User: The target is a contact-dependent growth inhibition system immunity protein from Kitasatospora herbaricolor: MMEYLAASYFHQDYRLESDSPIGNLGRFLENEGAAAGQELLSEIQVILSCDMSESEIREIWIETYRSAYNPGVDGITNRKWMECMAAFLASHLDGL

The starting binder is an antibody Fv: VH: QVQLVESGGGVVQPGRSLRLSCAASGFTFSDYGMHWVRQAPGKGLEWVAVIYSVGGLTYYADSVKGRFTISRDNSKNTLYLQMNSLRAEDTAVYYCARNGYTFPSGGAYLDIWGQGTMVTVSS VL: DIQMTQSPSTLSASVGDRVTITCRASQSLSGPVAWYQQKPGKAPKLLIYKTSTLQSGVPLRFSGSGSGTEFTLTISSLQPDDFATYYCQQFLVTLTFGQGTKVEIK

The predicted pose of the binder on its target:
Amino acid sequence: MMEYLAASYFHQDYRLESDSPIGNLGRFLENEGAAAGQELLSEIQVILSCDMSESEIREIWIETYRSAYNPGVDGITNRKWMECMAAFLASHLDGL
Amino acid sequence: QVQLVESGGGVVQPGRSLRLSCAASGFTFSDYGMHWVRQAPGKGLEWVAVIYSVGGLTYYADSVKGRFTISRDNSKNTLYLQMNSLRAEDTAVYYCARNGYTFPSGGAYLDIWGQGTMVTVSS
Amino acid sequence: DIQMTQSPSTLSASVGDRVTITCRASQSLSGPVAWYQQKPGKAPKLLIYKTSTLQSGVPLRFSGSGSGTEFTLTISSLQPDDFATYYCQQFLVTLTFGQGTKVEIK
């Protein structure tokens, strides 16, 4: 699911989709639905539960999945970005 | 009638512990994320912690990380805040609050609040 | 991470006045904003969520708007019940409240 998120919502023109990277994640939930959101949350939780370095998480998000969004441009680590996405998904999937 | 009722506040000395409870009624407690928010006397609102129903995820304000633990017992419709190593700056009214339904992108907002319980940390 | 700055900190107004309260986020990573009303000795009450959606039971004289880093709460014609402190709130991993705006009788 994360590969699809990166390719479809964090492509080279991702800034045209929304005013913020979190806004693009909101569009993902709107278009793909709660089941896709829950799958994505589970994948993020696996990454965060592993003893991965910042460079390993960056490699997954930037190099492996080829996301055009670099969290560094907003002054945050790739680990922090994964945490932001997890918190967003948890908040917006509650009560479904 | 949707209701949240906090209890367990009191006067304690610095370094001591206190456990707050929040009893929920009138809604399906297990479906909602729950928050603690505090307000020091004469001051503004400060968010403390959340526990979501999805994934059992918890997050804390930096000011309380490592000292406070949020938890819930869905069979008792009760939210808890375990407060350890209390400091004078923890003196506040503590509110529990329900996270409103936000799917897909409504942000986080607190639609139901308790009346609060006072915690005073003083020598 | 996100800091929310409200202006003004205190506002004196008369019944019937149009009141505008501004909330500014420190970062453009903005999500929707919520607004709360609090009266002395009472718990906060949700007024507006998703920047502009009124909570059930909130009078139509309240409205919210904004995007990016700047958000506003407007009371079109101030009523006696509206003298209170107002807080904005935003979410990114954690919740962040503005410092509050006290609306007082002139």

Where do they meet?

Expert: Numbering runs sequentially along each chain, with H: for heavy, L: for light and no prefix for the target. The heavy loops cover the target's helical residues A87 to L93 and its tail, D94 to L96, while CDR-H3 also reaches G26 to E30. The light chain lies against P21, I22 and K80 to S91. All structures and binding effects here are computed estimates, untested by experiment.

User: H:G55 grazes Q45, H:S105 rests on G26, and H:A108 brushes S91. Do H:G55R, H:S105Y and H:A108V make the binder stick better?

Expert: Yes, predicted binding improves, and this becomes the best design so far. H:R55 hydrogen bonds to Q38, S42 and Q45 and packs against L41, while H:Y105 and H:V108 make only glancing contacts. Arginine's reach to that polar patch plausibly helps, though no edit is isolated.

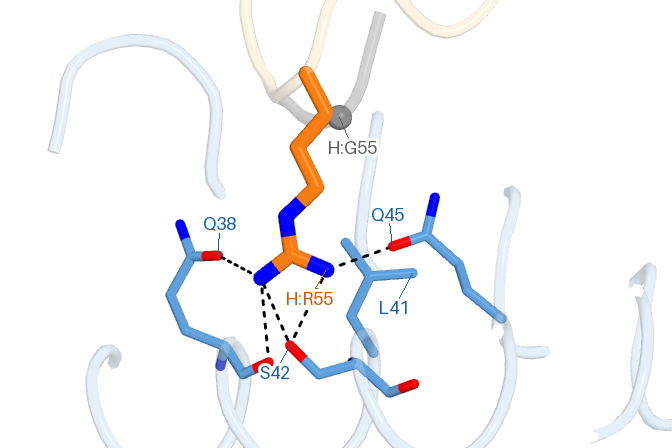
H:G55R beside Q38, L41, S42 and Q45, with the old residue gray, the new orange and the target blue. The close-ups each come from a single predicted structure, whose polar contacts are dashed; some don't hold up in repeat predictions, and the text doesn't count them.

User: H:D31 bonds to G95 backbone to backbone, H:F103 packs against L29, A34 and L96, and L:V33 has no steady contact. Should H:D31R, H:F103L and L:V33P bind worse than the best design so far?

Expert: Yes, worse in the prediction. H:R31 keeps the backbone bond and L:P33 stays off the target, but H:L103 retains only L96, and H:P104 loses L29. Thinner packing may contribute.

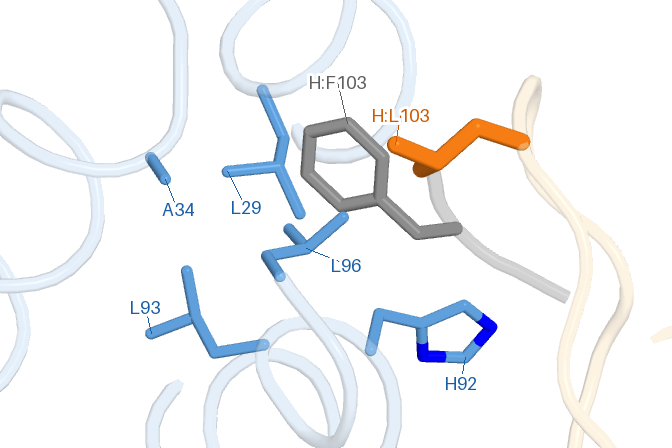
H:F103L with L29, A34, H92, L93 and L96.

User: H:Y52 lies on A90, S91 and D94, H:G106 skims H92, and L:V93 sits against E83, C84 and A87. Predict how H:Y52F, H:G106L and L:V93E affect complex formation.

Expert: It is predicted to be strongly disfavoured. The mutant cannot be placed reliably, so its contacts are unknown. Glutamate near E83 could be repelled, and leucine could crowd H92.

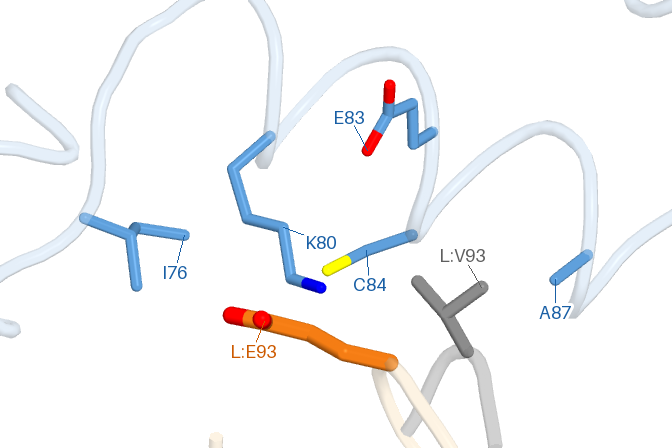
L:V93E overlaid on the earlier pose, with K80, E83, C84 and A87.

User: H:R55 bonds to Q38, S42 and Q45, and the H:G107 backbone to H92. Do H:R55S and H:G107P, together with H:Y52F, make a better or worse binder?

Expert: A far worse predicted binder, with no trustworthy pose. Serine lacks arginine's reach, proline restricts the backbone and removes its NH, and phenylalanine drops a hydroxyl. Any could matter.

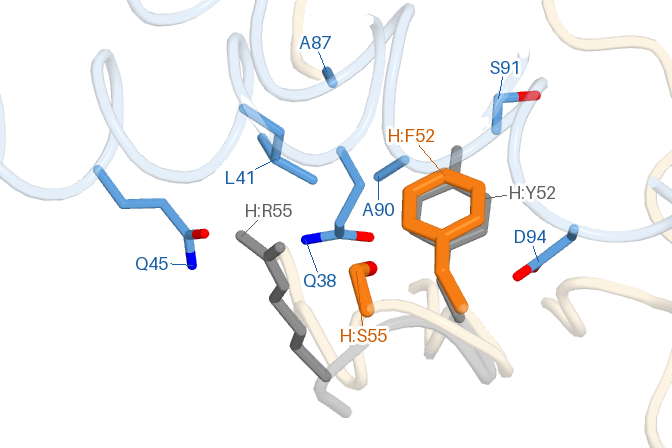
H:R55S and H:Y52F with Q38, Q45, A90, S91 and D94.

User: The backbones of H:D31, H:G33 and H:G107 bond to G95, D94 and H92, respectively. How do H:D31T, H:G33Y and H:G107S alter the interaction?

Expert: The modelled interaction is greatly diminished, and its geometry is uncertain. Both glycines bring their backbones close to the target, so there may be little room for side chains.

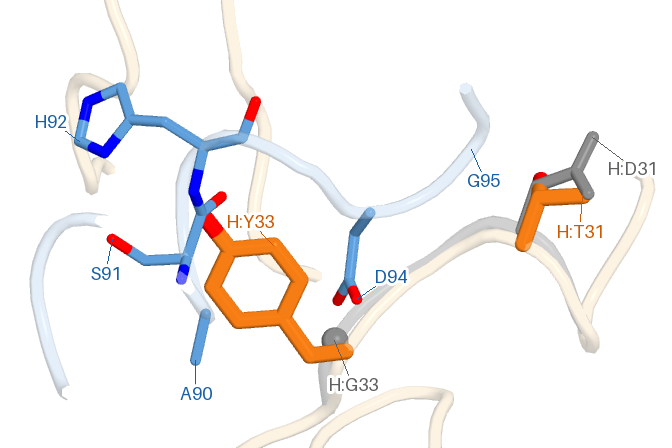
H:G33Y and H:D31T overlaid on the earlier pose, with H92, D94 and G95.

User: H:Y59, L:F91 and L:V93 all touch A87, with L:F91 also on F88 and L:V93 on E83 and C84. Are H:Y59F, L:F91L and L:V93G likely to hurt?

Expert: Yes, badly, according to the predictions, which yield no dependable arrangement. Shrinking two light-chain side chains probably uncovers this largely nonpolar helix face.

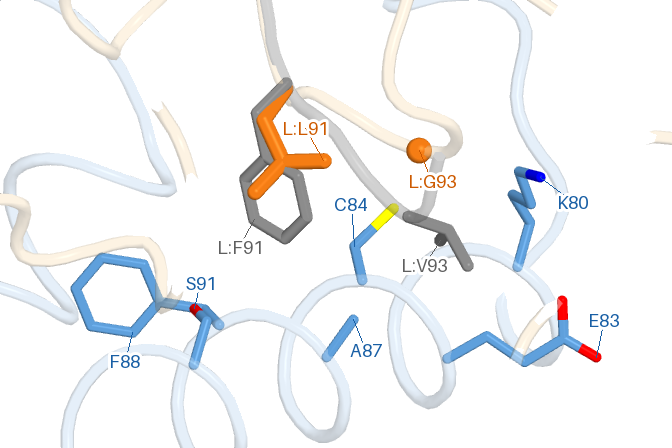
L:V93G and L:F91L overlaid on the earlier pose, with C84, A87 and F88.

User: H:P104 contacts L29 and E30, L:Q27 grazes D74 and I76, and L:L92 covers C84. Do H:P104N, L:Q27N and L:L92V improve binding?

Expert: No, predicted binding is much worse, and the complex is too uncertain to read. Losing proline may loosen CDR-H3, and valine may fall short of C84.

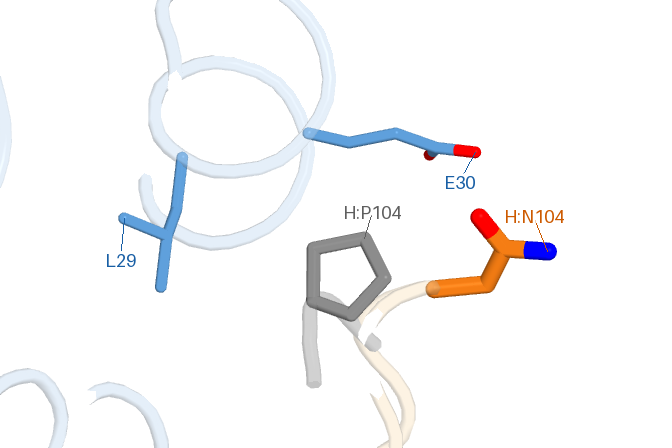
H:P104N with L29 and E30.

User: H:V54 packs against L93 and D94, with a backbone bond to D94, and L:L29 touches P21, D74 and I76. Should H:V54G with L:L29R bind worse?

Expert: Yes, far worse is expected, and no convincing pose emerges. Arginine might seem suited to D74, but P21 and I76 are nonpolar, and glycine gives up valine's packing. The loss may be hydrophobic at either site.

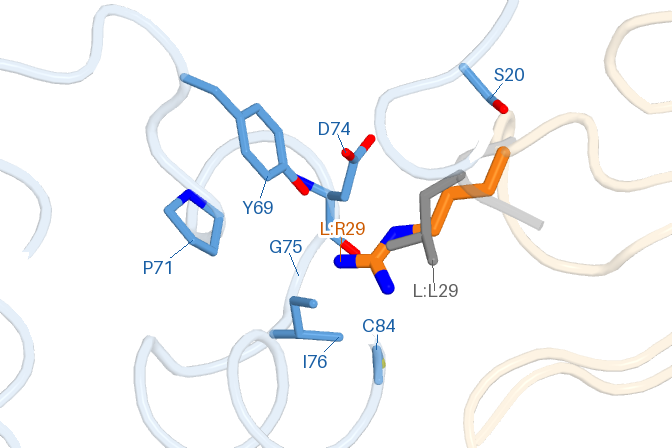
L:L29R overlaid on the earlier pose, with S20, D74 and I76.

User: H:L57 rests on L41 and A90, H:G107 bonds to H92, and L:L92 touches C84. What do H:L57H, H:G107L and L:L92A do to complex formation?

Expert: It is predicted to be heavily disfavoured, leaving the contacts unresolved. Both leucines lose out to residues less suited to nonpolar packing. Replacing H:G107 again accompanies a large loss, though always alongside other edits.

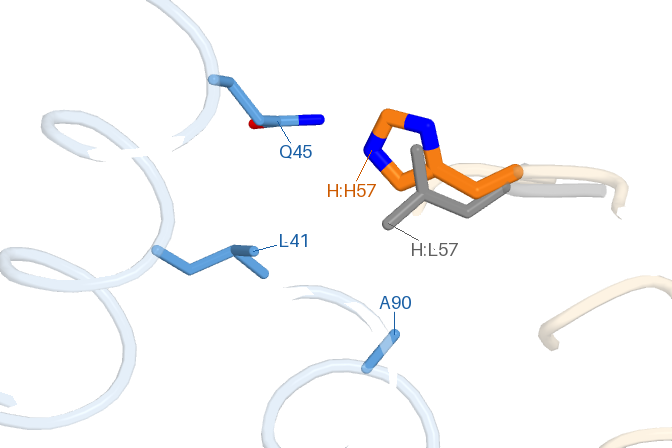
L41, Q45 and A90 around H:L57H, overlaid on the earlier pose.

User: Neither H:G100 nor L:V33 steadily touches the target, while H:F103 contacts L29, A34 and L96. Do H:G100S, H:F103L and L:V33P give a better or worse binder?

Expert: A far better predicted binder, now the best design so far. H:L103 packs against L29 and H92, while H:S100 and L:P33 make no steady contact. H:V54 leaves D94 for L41 and A90, and H:L57 gains Q45.

H:F103L and L:V33P fared worse alongside H:D31R, so the difference lies in adding H:G100S, keeping H:D31, or both. Serine may steady the loop, but the contacts do not settle it.

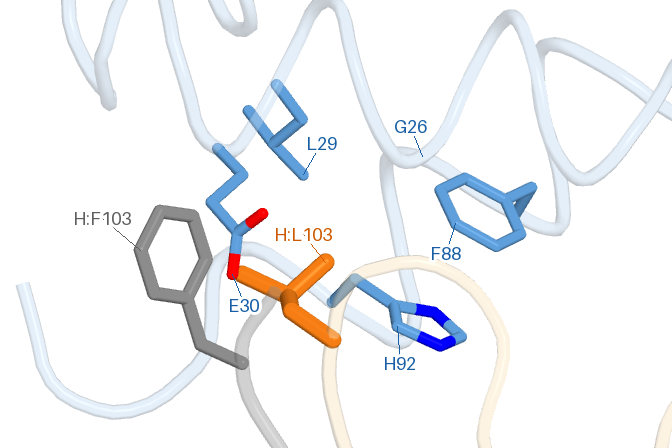
H:F103L with L29, F88 and H92, the old binder overlaid on the new pose.

User: In that design, H:R55 bonds to S42, H:Y101 bonds to the H92 and D94 backbones, and H:T102 brushes H92. How do H:R55F, H:Y101R and H:T102H change the interaction?

Expert: The predicted interaction is greatly diminished. H:F55 packs against L41 and S42, but H:R101 only skims the tail and H:H102 has no steady contact. H:D31 loses its bond to G95, and H:S53 and H:N99 each lose one to D94. That weaker hold on the tail probably outweighs a few contacts gained elsewhere.

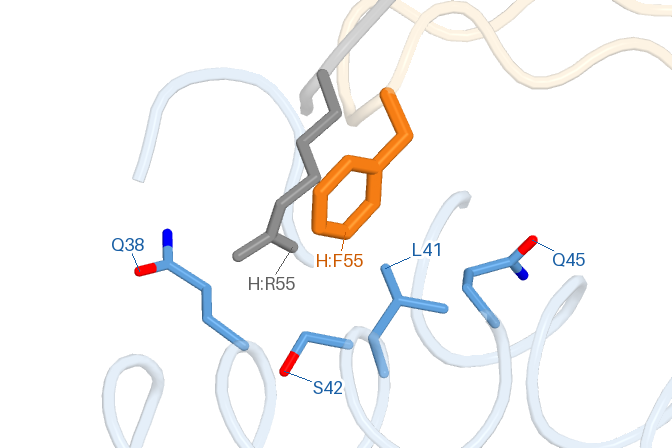
H:R55F with Q38, L41, S42 and Q45.

User: H:Y59 touches A87, and H:Y105 now lies on S20, I22 and G23. Are H:Y59W and H:Y105F likely to hurt?

Expert: No, they are predicted to help, and both carry forward into the best design so far. H:W59 spans A86, A87 and A90, while H:F105 keeps S20 and G23. H:R55 gains a bond to Q38, and L:L29 a backbone bond to S20. A broad ring may suit the flat alanine patch, though the edits share the credit.

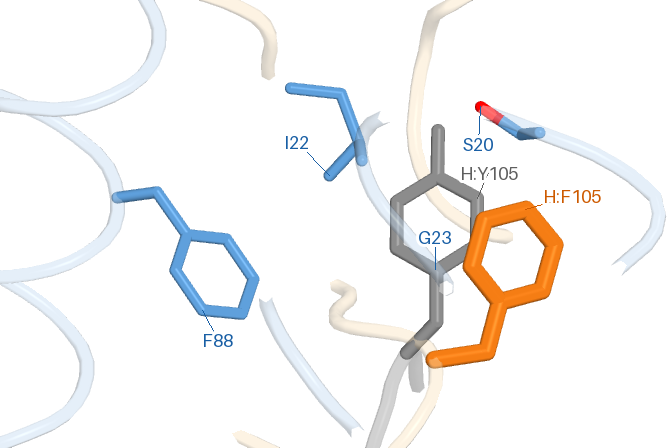
H:Y105F with S20, I22, G23 and F88.

User: H:D31 holds G95 through its backbone, and H:Y101 both packs against and bonds to H92 and D94. Do H:D31K and H:Y101F make it stick better?

Expert: No, predicted binding stays roughly level, so neither is kept. H:K31 preserves the backbone bond, and H:F101 keeps the packing without the hydrogen bonds. The ring seems to matter more than its hydroxyl.

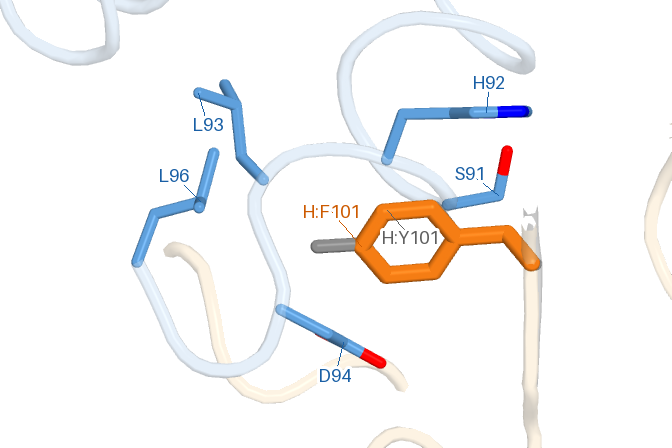
H:Y101F with S91, H92, L93, D94 and L96.

User: H:R55 bonds to Q38, S42 and Q45, and H:P104 sits on G26, R27 and E30. Should H:R55G with H:P104G bind worse than the best design so far?

Expert: Yes, far worse in the model. H:G55 makes no steady contact and H:G104 only grazes E30. H:N99 loses D94, H:L103 loses H92 and H:F105 loses S20, although H:V54 and H:G107 regain backbone bonds. Lost packing and a floppier CDR-H3 are both plausible causes.

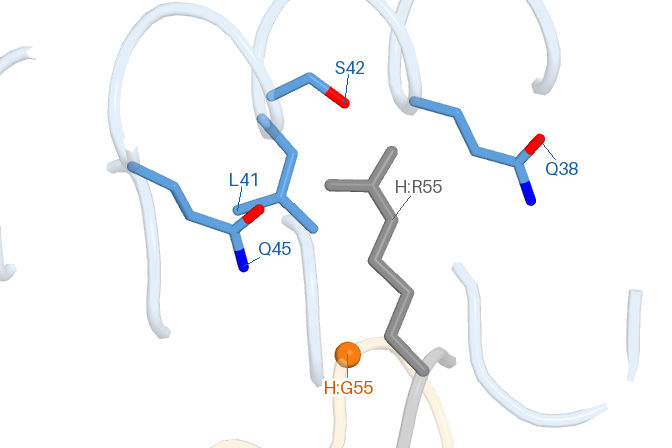
H:R55G with Q38, L41, S42 and Q45.

User: H:R55 also packs against L41 and S42, and H:W59 covers A86, A87 and A90. Predict the effect of H:R55L with H:W59Y.

Expert: Complex formation is predicted to be about unchanged, and neither edit is kept. H:L55 retains only L41, H:Y59 only A87, and H:Y101 gains S91. Arginine's hydrogen bonds and tryptophan's breadth therefore look dispensable here, and covering L41 may be enough.

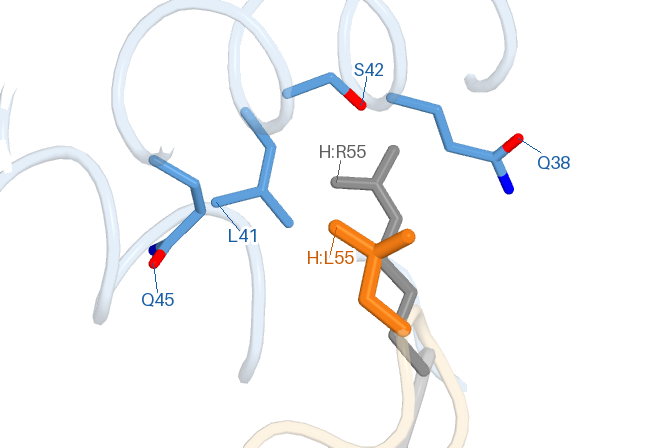
H:R55L with Q38, L41, S42 and Q45.

User: Which design is best overall?

Expert: The one carrying H:G55R, H:Y59W, H:G100S, H:F103L, H:S105F, H:A108V and L:V33P. It has a confidently modelled interface and is predicted to bind far better than the start: VH: QVQLVESGGGVVQPGRSLRLSCAASGFTFSDYGMHWVRQAPGKGLEWVAVIYSVRGLTWYADSVKGRFTISRDNSKNTLYLQMNSLRAEDTAVYYCARNSYTLPFGGVYLDIWGQGTMVTVSS VL: DIQMTQSPSTLSASVGDRVTITCRASQSLSGPPAWYQQKPGKAPKLLIYKTSTLQSGVPLRFSGSGSGTEFTLTISSLQPDDFATYYCQQFLVTLTFGQGTKVEIK

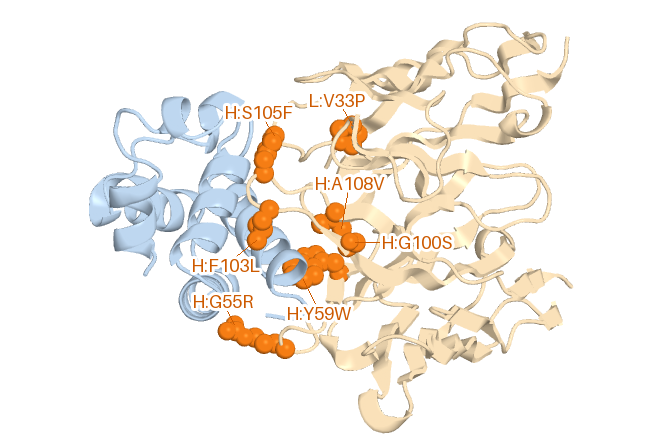
The final complex, with the target pale blue, the binder pale orange and the changed side chains as orange spheres.

User: What does this target want from a binder?

Expert: The predictions favor a polar hold on the tail, with H:D31 bonding to G95 through its backbone and H:G33, H:S53 and H:N99 bonding to D94. Beside it they favor an aromatic H:101, tyrosine or phenylalanine, against H92.

Along the helices they favor nonpolar cover: H:Y52 on A90 and S91, H:V54 on L93, tryptophan or tyrosine at H:59, and L:F91, L:L92 and L:V93 over C84, A87 and F88. H:L57 and arginine or leucine at H:55 cover L41. H:L103, H:P104 and H:F105 line the stretch from S20 to E30, with H:S100 supporting the loop perhaps indirectly, and L:L29 meets P21 and I76.

They disfavor replacing H:G33, H:G107 or H:P104, and shrinking or charging the light chain's hydrophobic contacts. These cautions all come from combined edits, so the blame at any one position remains an inference.